Researcher: The target, a MerR family transcriptional regulator from Hyphomicrobiales, is: MADYLTITELTNEFGLTTRTLRFYEDEGLIKPVRRGRQRLYRPSDRTRLKLILRGKRLGLSLGEISEVIDMYRQPPGEAGQLAMLMEKIDARRKDLRQKLVDIEETIAELDAVEESCRVRLTELGDLKG

The starting antibody Fv is: VH: QVQLVQSGGGLVKPGGSLRLSCAASGFTLSGGPMSWIRQAPGKGLEWVSDIDVLWEIIEYADFVKGRLTISRDNVKNSMYLHMNSLRVEDTAVYYCARGYGDRVVWGQGTLVTVSA VL: EIVMTQSPGTLSLSPGETATLSCRASQMDSLDDLAWYQQRRGQAPRLLIYGVSTRATDTPDRFRGSGSGTDFILTISRLEPEDFAVYYCQYYDLLHQTFGQGTKLEIK

Computed backbone of the complex, before any changes:
């Protein structure tokens, strides 16, 4: 059984476009190998995609994701990986909390506008009556 | 002090199931990759599976996907290898292993024997 | 798939001599890691070298890793009785591992 994957297998598995996969390749995050004219991806490239998508969901930049990948090559610091991840989680939590505040403010504004509309509709109904 | 203590091996017939356990003592399995590696009698080391809880990634060697699954229980500070549809060629000593600083801590090994 | 080929299969030497163990990877790139493990009879493996040439904690300085490309060497100088064991090279690439078949270092 061949362990290598094609670009189609990867894009289908992860719901990505070939353009996106090529972009990660151009950024040095994925490193396909050549077999003749065919571009093939190792199982570890599939794992890199998992890390990339996971890191993006947590709000990491591609540069930060590259640093995480590099730490696996040199297992000098589970502590280093954990510290960096904790910093990014804290930053993401702060950002999300700010967005929550903004959403709550927007909902309050919508409620106020809706109440003004209700008052005016009542006034118009009274004029008809 | 820092060690991985294994349990759960034994003798099973082909097609059978076992669950191997790997418990950390002297440290917490809070993150980072852990591995299962096996060694058939008189043979070399063979990778089975890795799990990284921090990044929620699990990887298996090609030969074991679908039959063996790895899991982790943070409350029990333990990792497990759930073995199903076992074959005679799965007979081996199974080791768990974990990076700790610039070392790798290995469990003592658990023998799994699959025979009719 | 990556294949790690070790040579020789068995190496017979006397204490005090220098052992040279070879490991060849079928492919290798700059993101991959190469490690060496020692396994004494009846024991779990022990990490000796990682990152091609970096000694793990408690690895004596008589153990030295080197190599580049796809060819890697473990050199053990001034062999001690406890060094007679089986040695494995290991390819590691982001949660994927492959071991060589091992070299047995036995006392002559």
């Amino acid at each position: 059984m061949a362990d290598y994957l094609t670009i189609t297998e990867l894009t289908n598995e992860f719901g990505l476009t070939t353009r996106t996969l090529r972009f990660y390749e151009d950024e040095g995050l994925i490193k396909p190998v050549r077999r003749g004219r065919q571009r093939l991806y190792r199982p570890s490239d599939r794992t890199r995609l998992k890390l990339i998508l996971r890191g993006k969901r947590l709000g990491l930049s591609l540069g930060e994701i590259s640093e995480v990948i590099d730490m696996y090559r040199q297992p000098p610091g589970e502590a280093g990986q954990l510290a960096m991840l904790m910093e990014k989680i804290d930053a993401r939590r702060k950002d999300l909390r700010q967005k929550l505040v903004d959403i709550e403010e927007t909902i309050a504004e919508l409620d106020a506008v809706e109440e003004s509309c209700r008052v005016r509709l009542t006034e118009l109904g009274d004029l008809k009556g | 002090q820092v060690q991985l203590v294994q349990s759960g091996g034994g003798l099973v017939k082909p097609g059978g199931s076992l669950r191997l356990s790997c418990a950390a003592s002297g440290f917490t399995l809070s993150g980072g990759p852990m591995s299962w590696i096996r060694q058939a009698p008189g043979k070399g080391l063979e990778w089975v599976s890795d799990i990284d809880v921090l990044w929620e990634i699990i990887e298996y060697a090609d030969f074991v996907k679908g039959r063996l699954t790895i899991s982790r229980d943070n409350v029990k500070n333990s990792m497990y290898l759930h073995m199903n549809s076992l074959r005679v060629e799965d007979t081996a000593v199974y080791y768990c292993a974990r990076g700790y600083g610039d070392r790798v801590v290995w469990g003592q090994g658990t023998l799994v024997t699959v025979s009719a | 798939e990556i294949v790690m080929t070790q040579s020789p299969g068995t190496l017979s030497l006397s204490p005090g001599e220098t052992a040279t163990l070879s490991c060849r990877a079928s492919q290798m790139d700059s993101l991959d890691d190469l490690a060496w493990y020692q396994q004494r009879r009846g024991q779990a493996p022990r990490l000796l070298i990682y990152g091609v040439s970096t000694r793990a904690t408690d690895t004596p300085d008589r153990f030295r890793g080197s190599g580049s490309g796809t060819d890697f060497i473990l050199t053990i100088s001034r062999l001690e009785p406890e060094d007679f064991a089986v040695y494995y090279c290991q390819y590691y690439d982001l949660l994927h591992q492959t071991f060589g078949q091992g070299t047995k270092l036995e006392i002559k």

Where do they meet?

Modeller: The site combines a basic stretch (R42, R46, R48, K50, R54), a hydrophobic helical surface (L51, V68, L82, L85) and the loop from Y72 to G77. Numbering is sequential along each chain; antibody residues carry VH or VL, and unprefixed ones are the target's. Every structure is computed, and every effect on binding comes from a calculated score rather than an experiment.

Researcher: What does VH E56->M + VL D93->Y do?

Modeller: Predicted affinity is about unchanged. VH M56 trades a salt bridge to R54 for a backbone hydrogen bond. VL Y93 gives up bridges to R42 and R48 but hydrogen-bonds to R48. New contacts from VL Y92 to R73 and VL L94 to I69 may compensate. The start remains the working design.

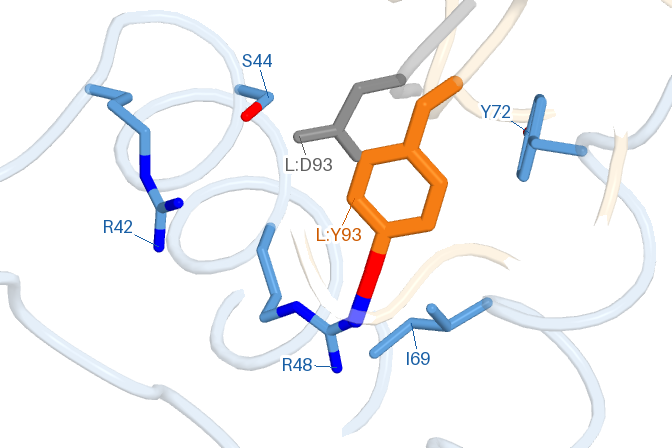
VL D93->Y near R42, S44 and R48, with the old side chain gray, the new one orange and target residues blue. The close-ups each come from a single predicted structure, whose polar contacts are dashed; only those that persist from model to model count as bonds in the text.

Researcher: And VH L54->R + VL L95->V?

Modeller: The score is essentially level, so neither is kept. VH R54 leaves L82, stays against L85 and hydrogen-bonds to Q81, while VL V95 still meets Y72. Added bonds to R73 seem to offset lost hydrogen bonds to R54 and P43.

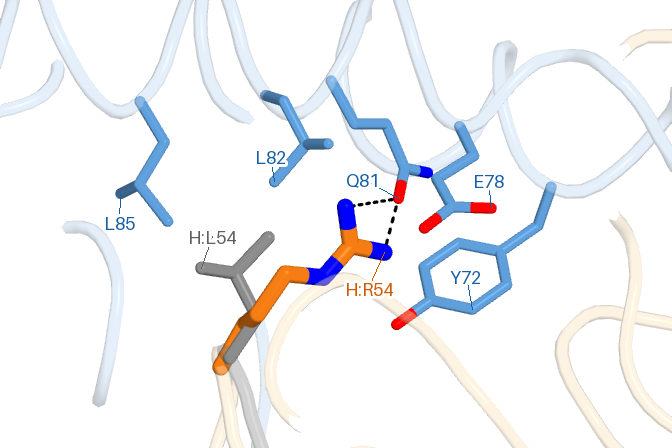
VH L54->R beside Q81, L82 and L85.

Researcher: How about VH E56->D + VL D32->Y + VL D93->E?

Modeller: No real change in affinity is expected, and the start stays. VH D56 preserves the R54 salt bridge. VL E93 bridges to R48 but not R42, which VL Y32 now contacts through packing and a hydrogen bond.

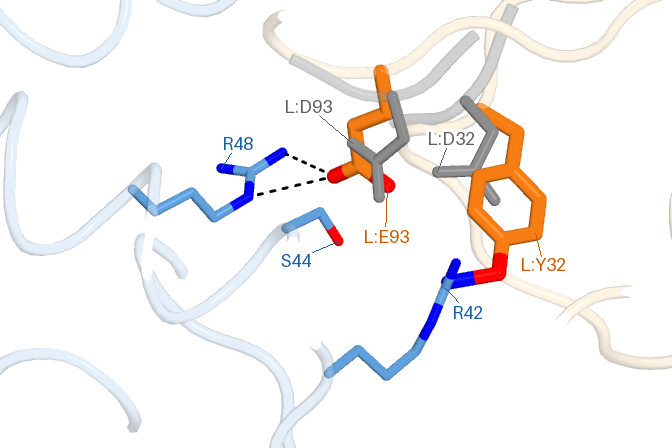
VL D93->E and VL D32->Y with R42, S44 and R48.

Researcher: What happens with VH L54->W + VH W55->Y?

Modeller: The pair is predicted to destabilize the complex and is dropped. No reliable pose emerges, so the cause is uncertain. VH W55 originally nestles among L51, R54, L58, L60, V68, Y72 and L85. A smaller, more polar tyrosine may fill that space poorly, or the new tryptophan may crowd L82 and L85.

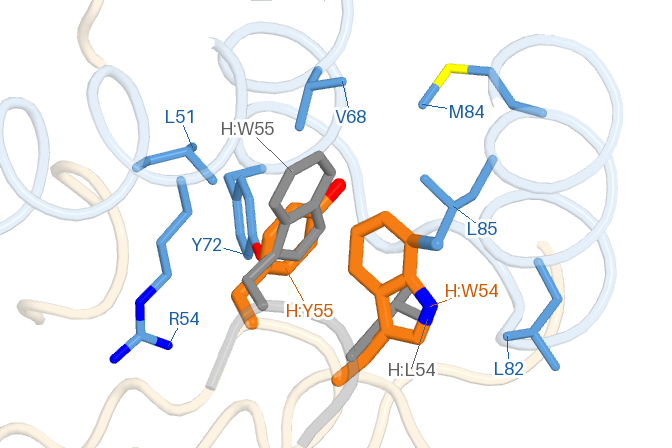
VH W55->Y and VH L54->W amid L51, R54, V68, Y72, L82 and L85.

Researcher: Next is VH L54->I + VL D93->E.

Modeller: This is expected to enhance affinity and becomes the working design. VH I54 retains L82 but loses L85. VL E93 keeps the R42 salt bridge and S44 hydrogen bond, releasing R48, and VL Y92 settles against Y72. These contacts do not clearly explain the gain, and neither swap can be credited alone.

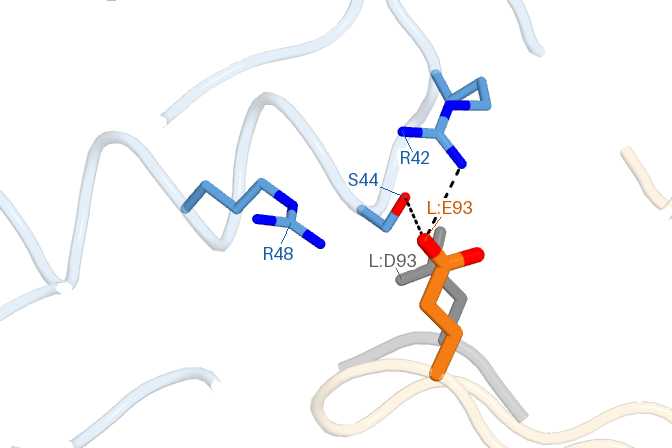
VL D93->E facing R42, S44 and R48.

Researcher: What of VH R98->K + VL H96->S?

Modeller: It is inferior by the score, so it is set aside. VH R98 forms a salt bridge with E78, and VL H96 rests on P43 and S44 while hydrogen-bonding to T47. Neither replacement holds a stable contact, perhaps because both have less reach.

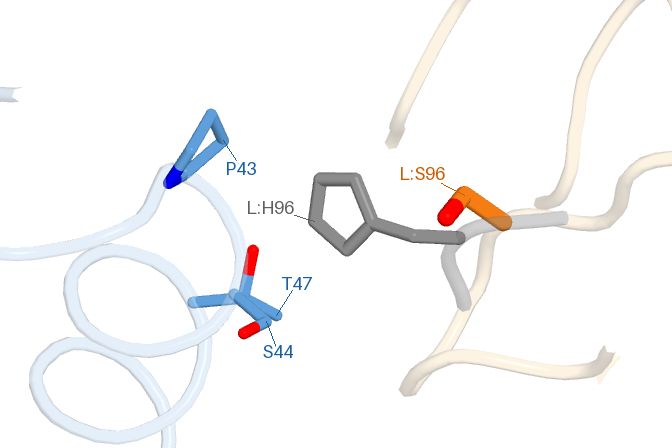
VL H96->S beside P43, S44 and T47.

Researcher: And VH P33->F + VH I57->T + VH I58->V?

Modeller: Affinity is expected to fall sharply, and the complex cannot be modelled with confidence. In the working design, VH P33 touches Y72, VH I57 covers T47, K50 and L51, and the VH I58 backbone bonds to K50. Threonine offers less nonpolar surface and phenylalanine may crowd Y72, but both explanations are conjecture.

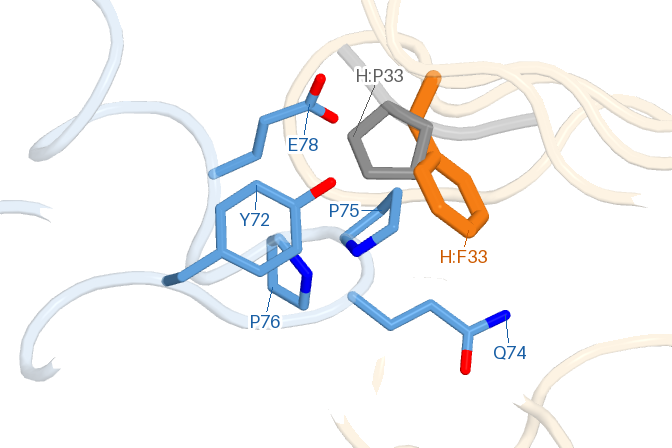
VH P33->F near Y72, P75 and E78.

Researcher: How does VH I58->Y + VH E59->H fare?

Modeller: It is far inferior by the score, again without a trustworthy pose. VH E59 makes salt bridges with R46 and K50 and a hydrogen bond with T47. Histidine lacks the negative charge those bridges need, though the bulkier neighbouring tyrosine could also contribute.

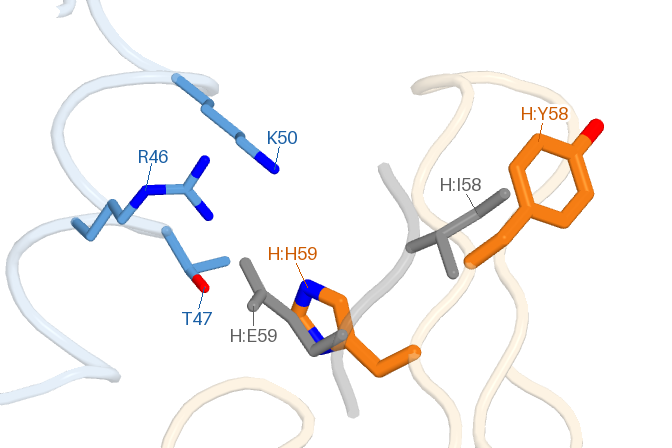
VH E59->H and VH I58->Y opposite R46, T47 and K50.

Researcher: What about VH E59->M + VL Y92->T?

Modeller: These swaps are predicted to destabilize the complex greatly. Uncharged VH M59 loses the bridges to R46 and K50 and only grazes T47. VL T92 hardly reaches Y72, whereas the tyrosine lies along Y72, R73 and Q74. Both losses plausibly matter, and the working design stands.

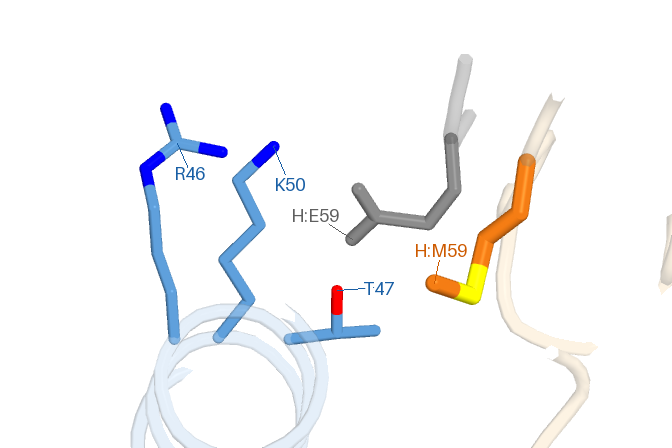
VH E59->M with R46, T47 and K50.

Researcher: Then VH I54->Q + VH I57->S?

Modeller: A large reduction in affinity is expected, so both isoleucines stay. VH Q54 loses L82 and merely brushes R54 and L85. VH S57 loses L51 and scarcely meets T47 or K50. Stripping nonpolar cover from these helices is the likely cost.

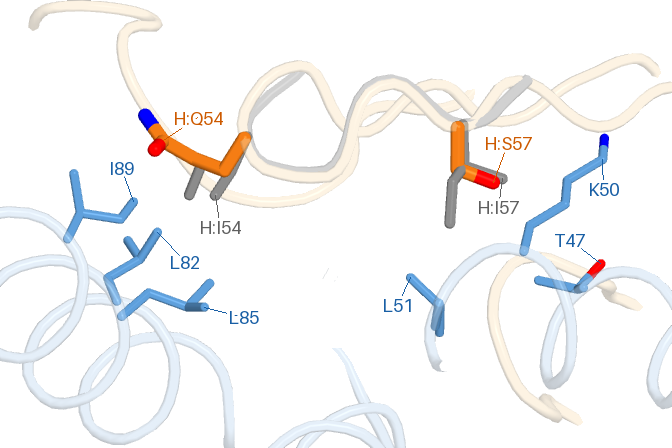
VH I57->S and VH I54->Q near T47, K50, L51, L82 and L85.

Researcher: What comes of VH G32->R + VH P33->I + VH E56->D?

Modeller: The combination is predicted to stabilize the complex and is the new working design. The glycine hardly reaches E78, but VH R32 stretches across Y72, E78 and L82 and hydrogen-bonds to Q81. VH I33 keeps Y72 and adds P75, while VL gains contacts with Q74, P76 and G77. This wider coverage seems to outweigh losing the salt bridges from VH E56 to R54 and from VH R98 to E78.

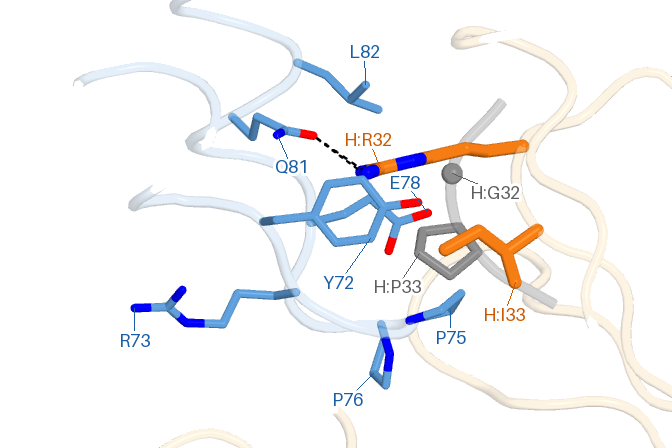
VH G32->R and VH P33->I among Y72, P75, E78, Q81 and L82.

Researcher: How about VL L94->F + VL L95->W?

Modeller: By the score it is much inferior, and it is not kept. Both rings touch more than the leucines: VL F94 adds L51 and I69, and VL W95 adds T47. Yet VH R32 loses its Q81 bond, VH I33 leaves P75 and VL D32 loses a salt bridge to R73. Extra bulk here may shift the Fv away from its other contacts.

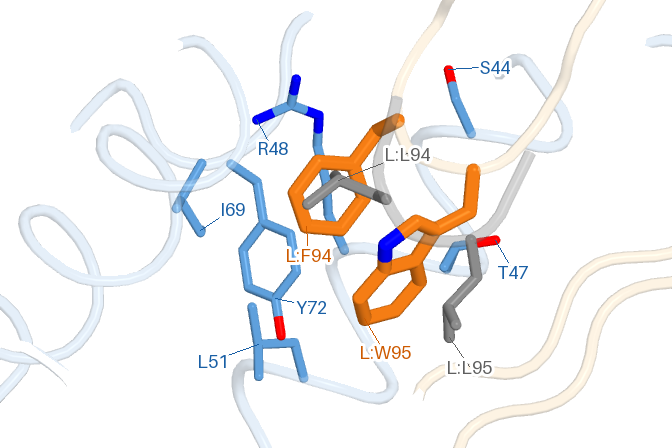
VL L94->F and VL L95->W near T47, R48, L51, I69 and Y72.

Researcher: And VL D33->E + VL Y50->H + VL L94->V?

Modeller: This is expected to reduce affinity substantially. VL V94 still touches T47, R48 and Y72. However, VL E33 loses the aspartate's hydrogen bonds to Q74, VL H50 moves from P76 and G77 to P75, and VH R32 lets go of E78 and Q81. The fit around the target loop appears sensitive to side-chain shape.

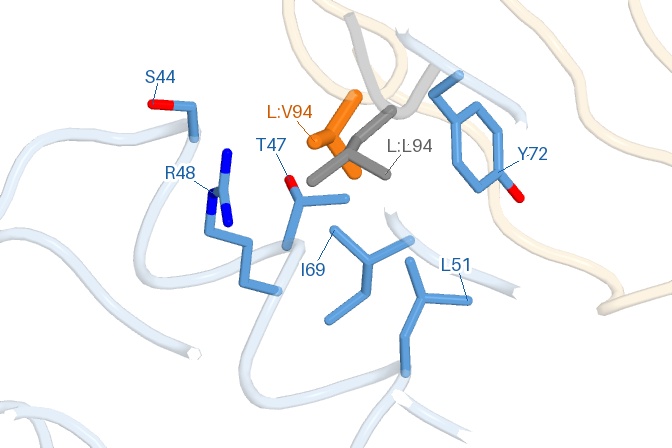
VL L94->V beside T47, R48 and Y72.

Researcher: What does VH I57->W + VL Y92->L give?

Modeller: Marked destabilization of the complex is predicted, with no dependable pose to inspect. Tryptophan may be too large where VH I57 meets K50 and L51, and leucine may not replace the ring of VL Y92 against Y72 and Q74.

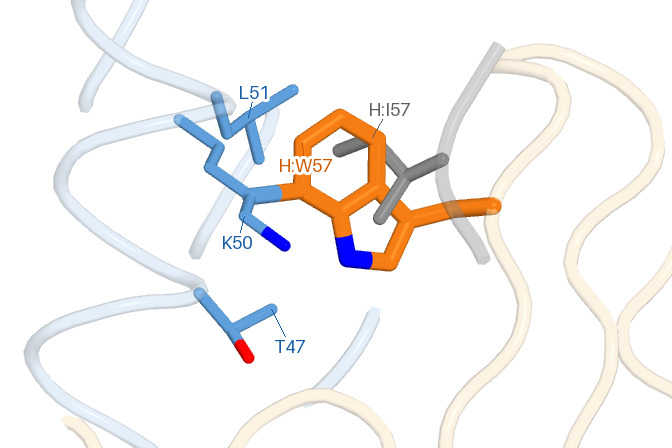
VH I57->W with T47, K50 and L51.

Researcher: Next, VH D52->E + VH D102->F + VL L95->R?

Modeller: It comes out far inferior by the score, and its placement is uncertain. VH D52 hydrogen-bonds to Y72 and VL L95 leans on the same residue, while VH D102 only skims P76. Lengthening the acid could spoil that bond, and arginine brings positive charge toward an already basic surface.

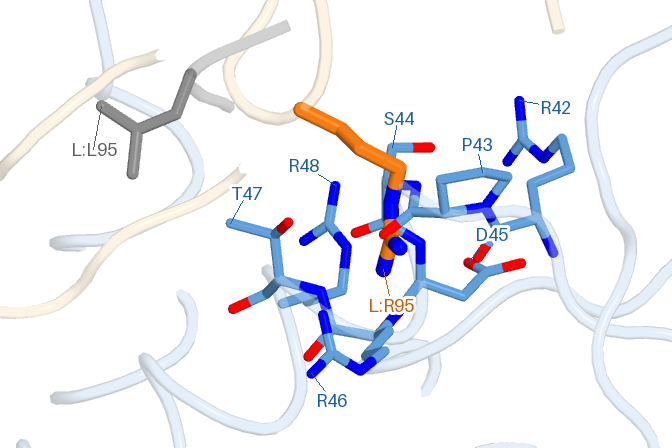
VL L95->R, with the variant laid onto the earlier design's pose, near R42, R46, T47 and R48.

Researcher: What about VH W55->Y + VH E59->G + VL L95->Y?

Modeller: The swaps are expected to reduce affinity heavily, and no convincing pose results. They remove the tryptophan among L51, R54, V68 and L85, delete the acid serving R46 and K50, and enlarge a neighbour of Y72. Each echoes an earlier unfavorable trial, though none is isolated.

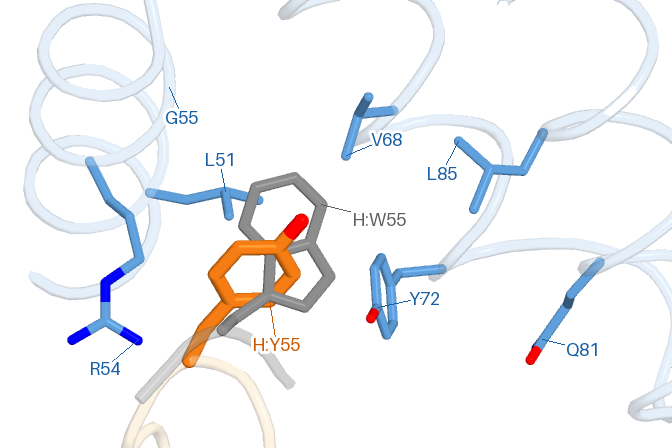
VH W55->Y amid L51, R54, V68, Y72 and L85.

Researcher: And VH D56->E + VH G101->F?

Modeller: That is predicted to destabilize the complex severely. VH E56 regains a backbone hydrogen bond to R54, and VH F101, like the glycine, scarcely reaches P76. The VL D32 bridge to R73 and the VL Y50 contact with G77 disappear. Since earlier working designs carry VH E56, phenylalanine is the likelier cause, but the contacts hardly explain so large a drop.

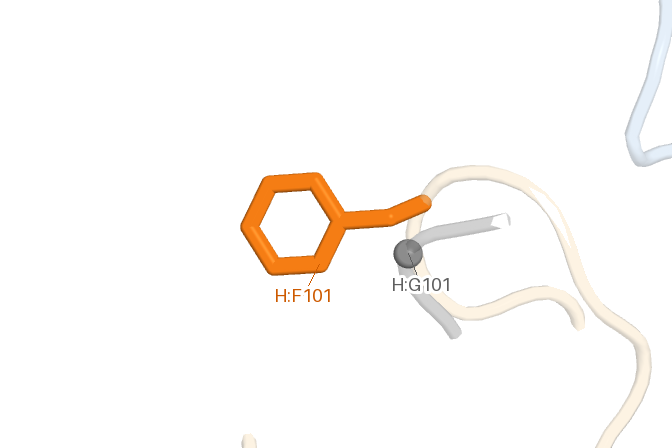
VH G101->F, with no target residue close enough to be drawn.

Researcher: Which design is best overall?

Modeller: The one carrying VH G32->R + VH P33->I + VH L54->I + VH E56->D + VL D93->E. It is far superior to the start by the score, with a moderately confident predicted interface: VH: QVQLVQSGGGLVKPGGSLRLSCAASGFTLSGRIMSWIRQAPGKGLEWVSDIDVIWDIIEYADFVKGRLTISRDNVKNSMYLHMNSLRVEDTAVYYCARGYGDRVVWGQGTLVTVSA VL: EIVMTQSPGTLSLSPGETATLSCRASQMDSLDDLAWYQQRRGQAPRLLIYGVSTRATDTPDRFRGSGSGTDFILTISRLEPEDFAVYYCQYYELLHQTFGQGTKLEIK

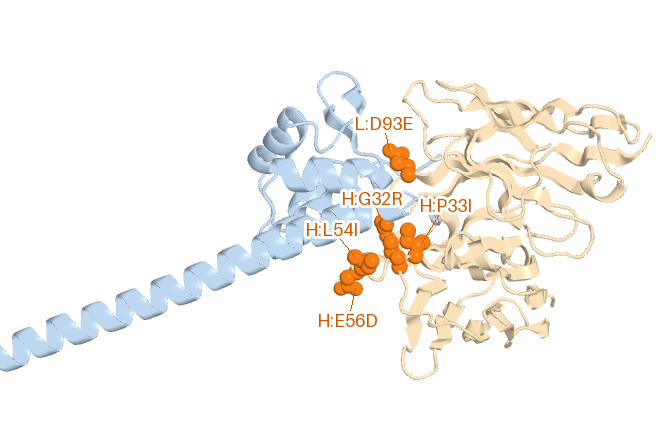
The whole final complex, with the target pale blue, the binder pale orange and side chains that differ from the start as orange spheres.

Researcher: What does this target want from a binder?

Modeller: The predictions favor tryptophan at VH 55 against L51, V68 and L85, with isoleucine at VH 57 covering K50 and L51. They favor acids facing the basic stretch, especially VH E59 for R46 and K50, plus VL D29 and VL E93 for R42. VL H96 supplies a hydrogen bond to T47.

Around Y72 and its loop, they favor arginine at VH 32 reaching Q81, isoleucine at VH 33, tyrosines at VL 50 and VL 92, and leucines at VL 94 and VL 95. Aspartates at VH 52, VL 32 and VL 33 engage Y72, R73 and Q74 respectively. The salt bridge from VH 56 to R54 looks dispensable.

Because every trial combines swaps, single-position lessons remain inferences. The predictions argue against losing the charge at VH 59, replacing VH W55 with tyrosine, putting small polar residues or tryptophan at VH 57, and adding large rings at VL 94, VL 95 or VH 101.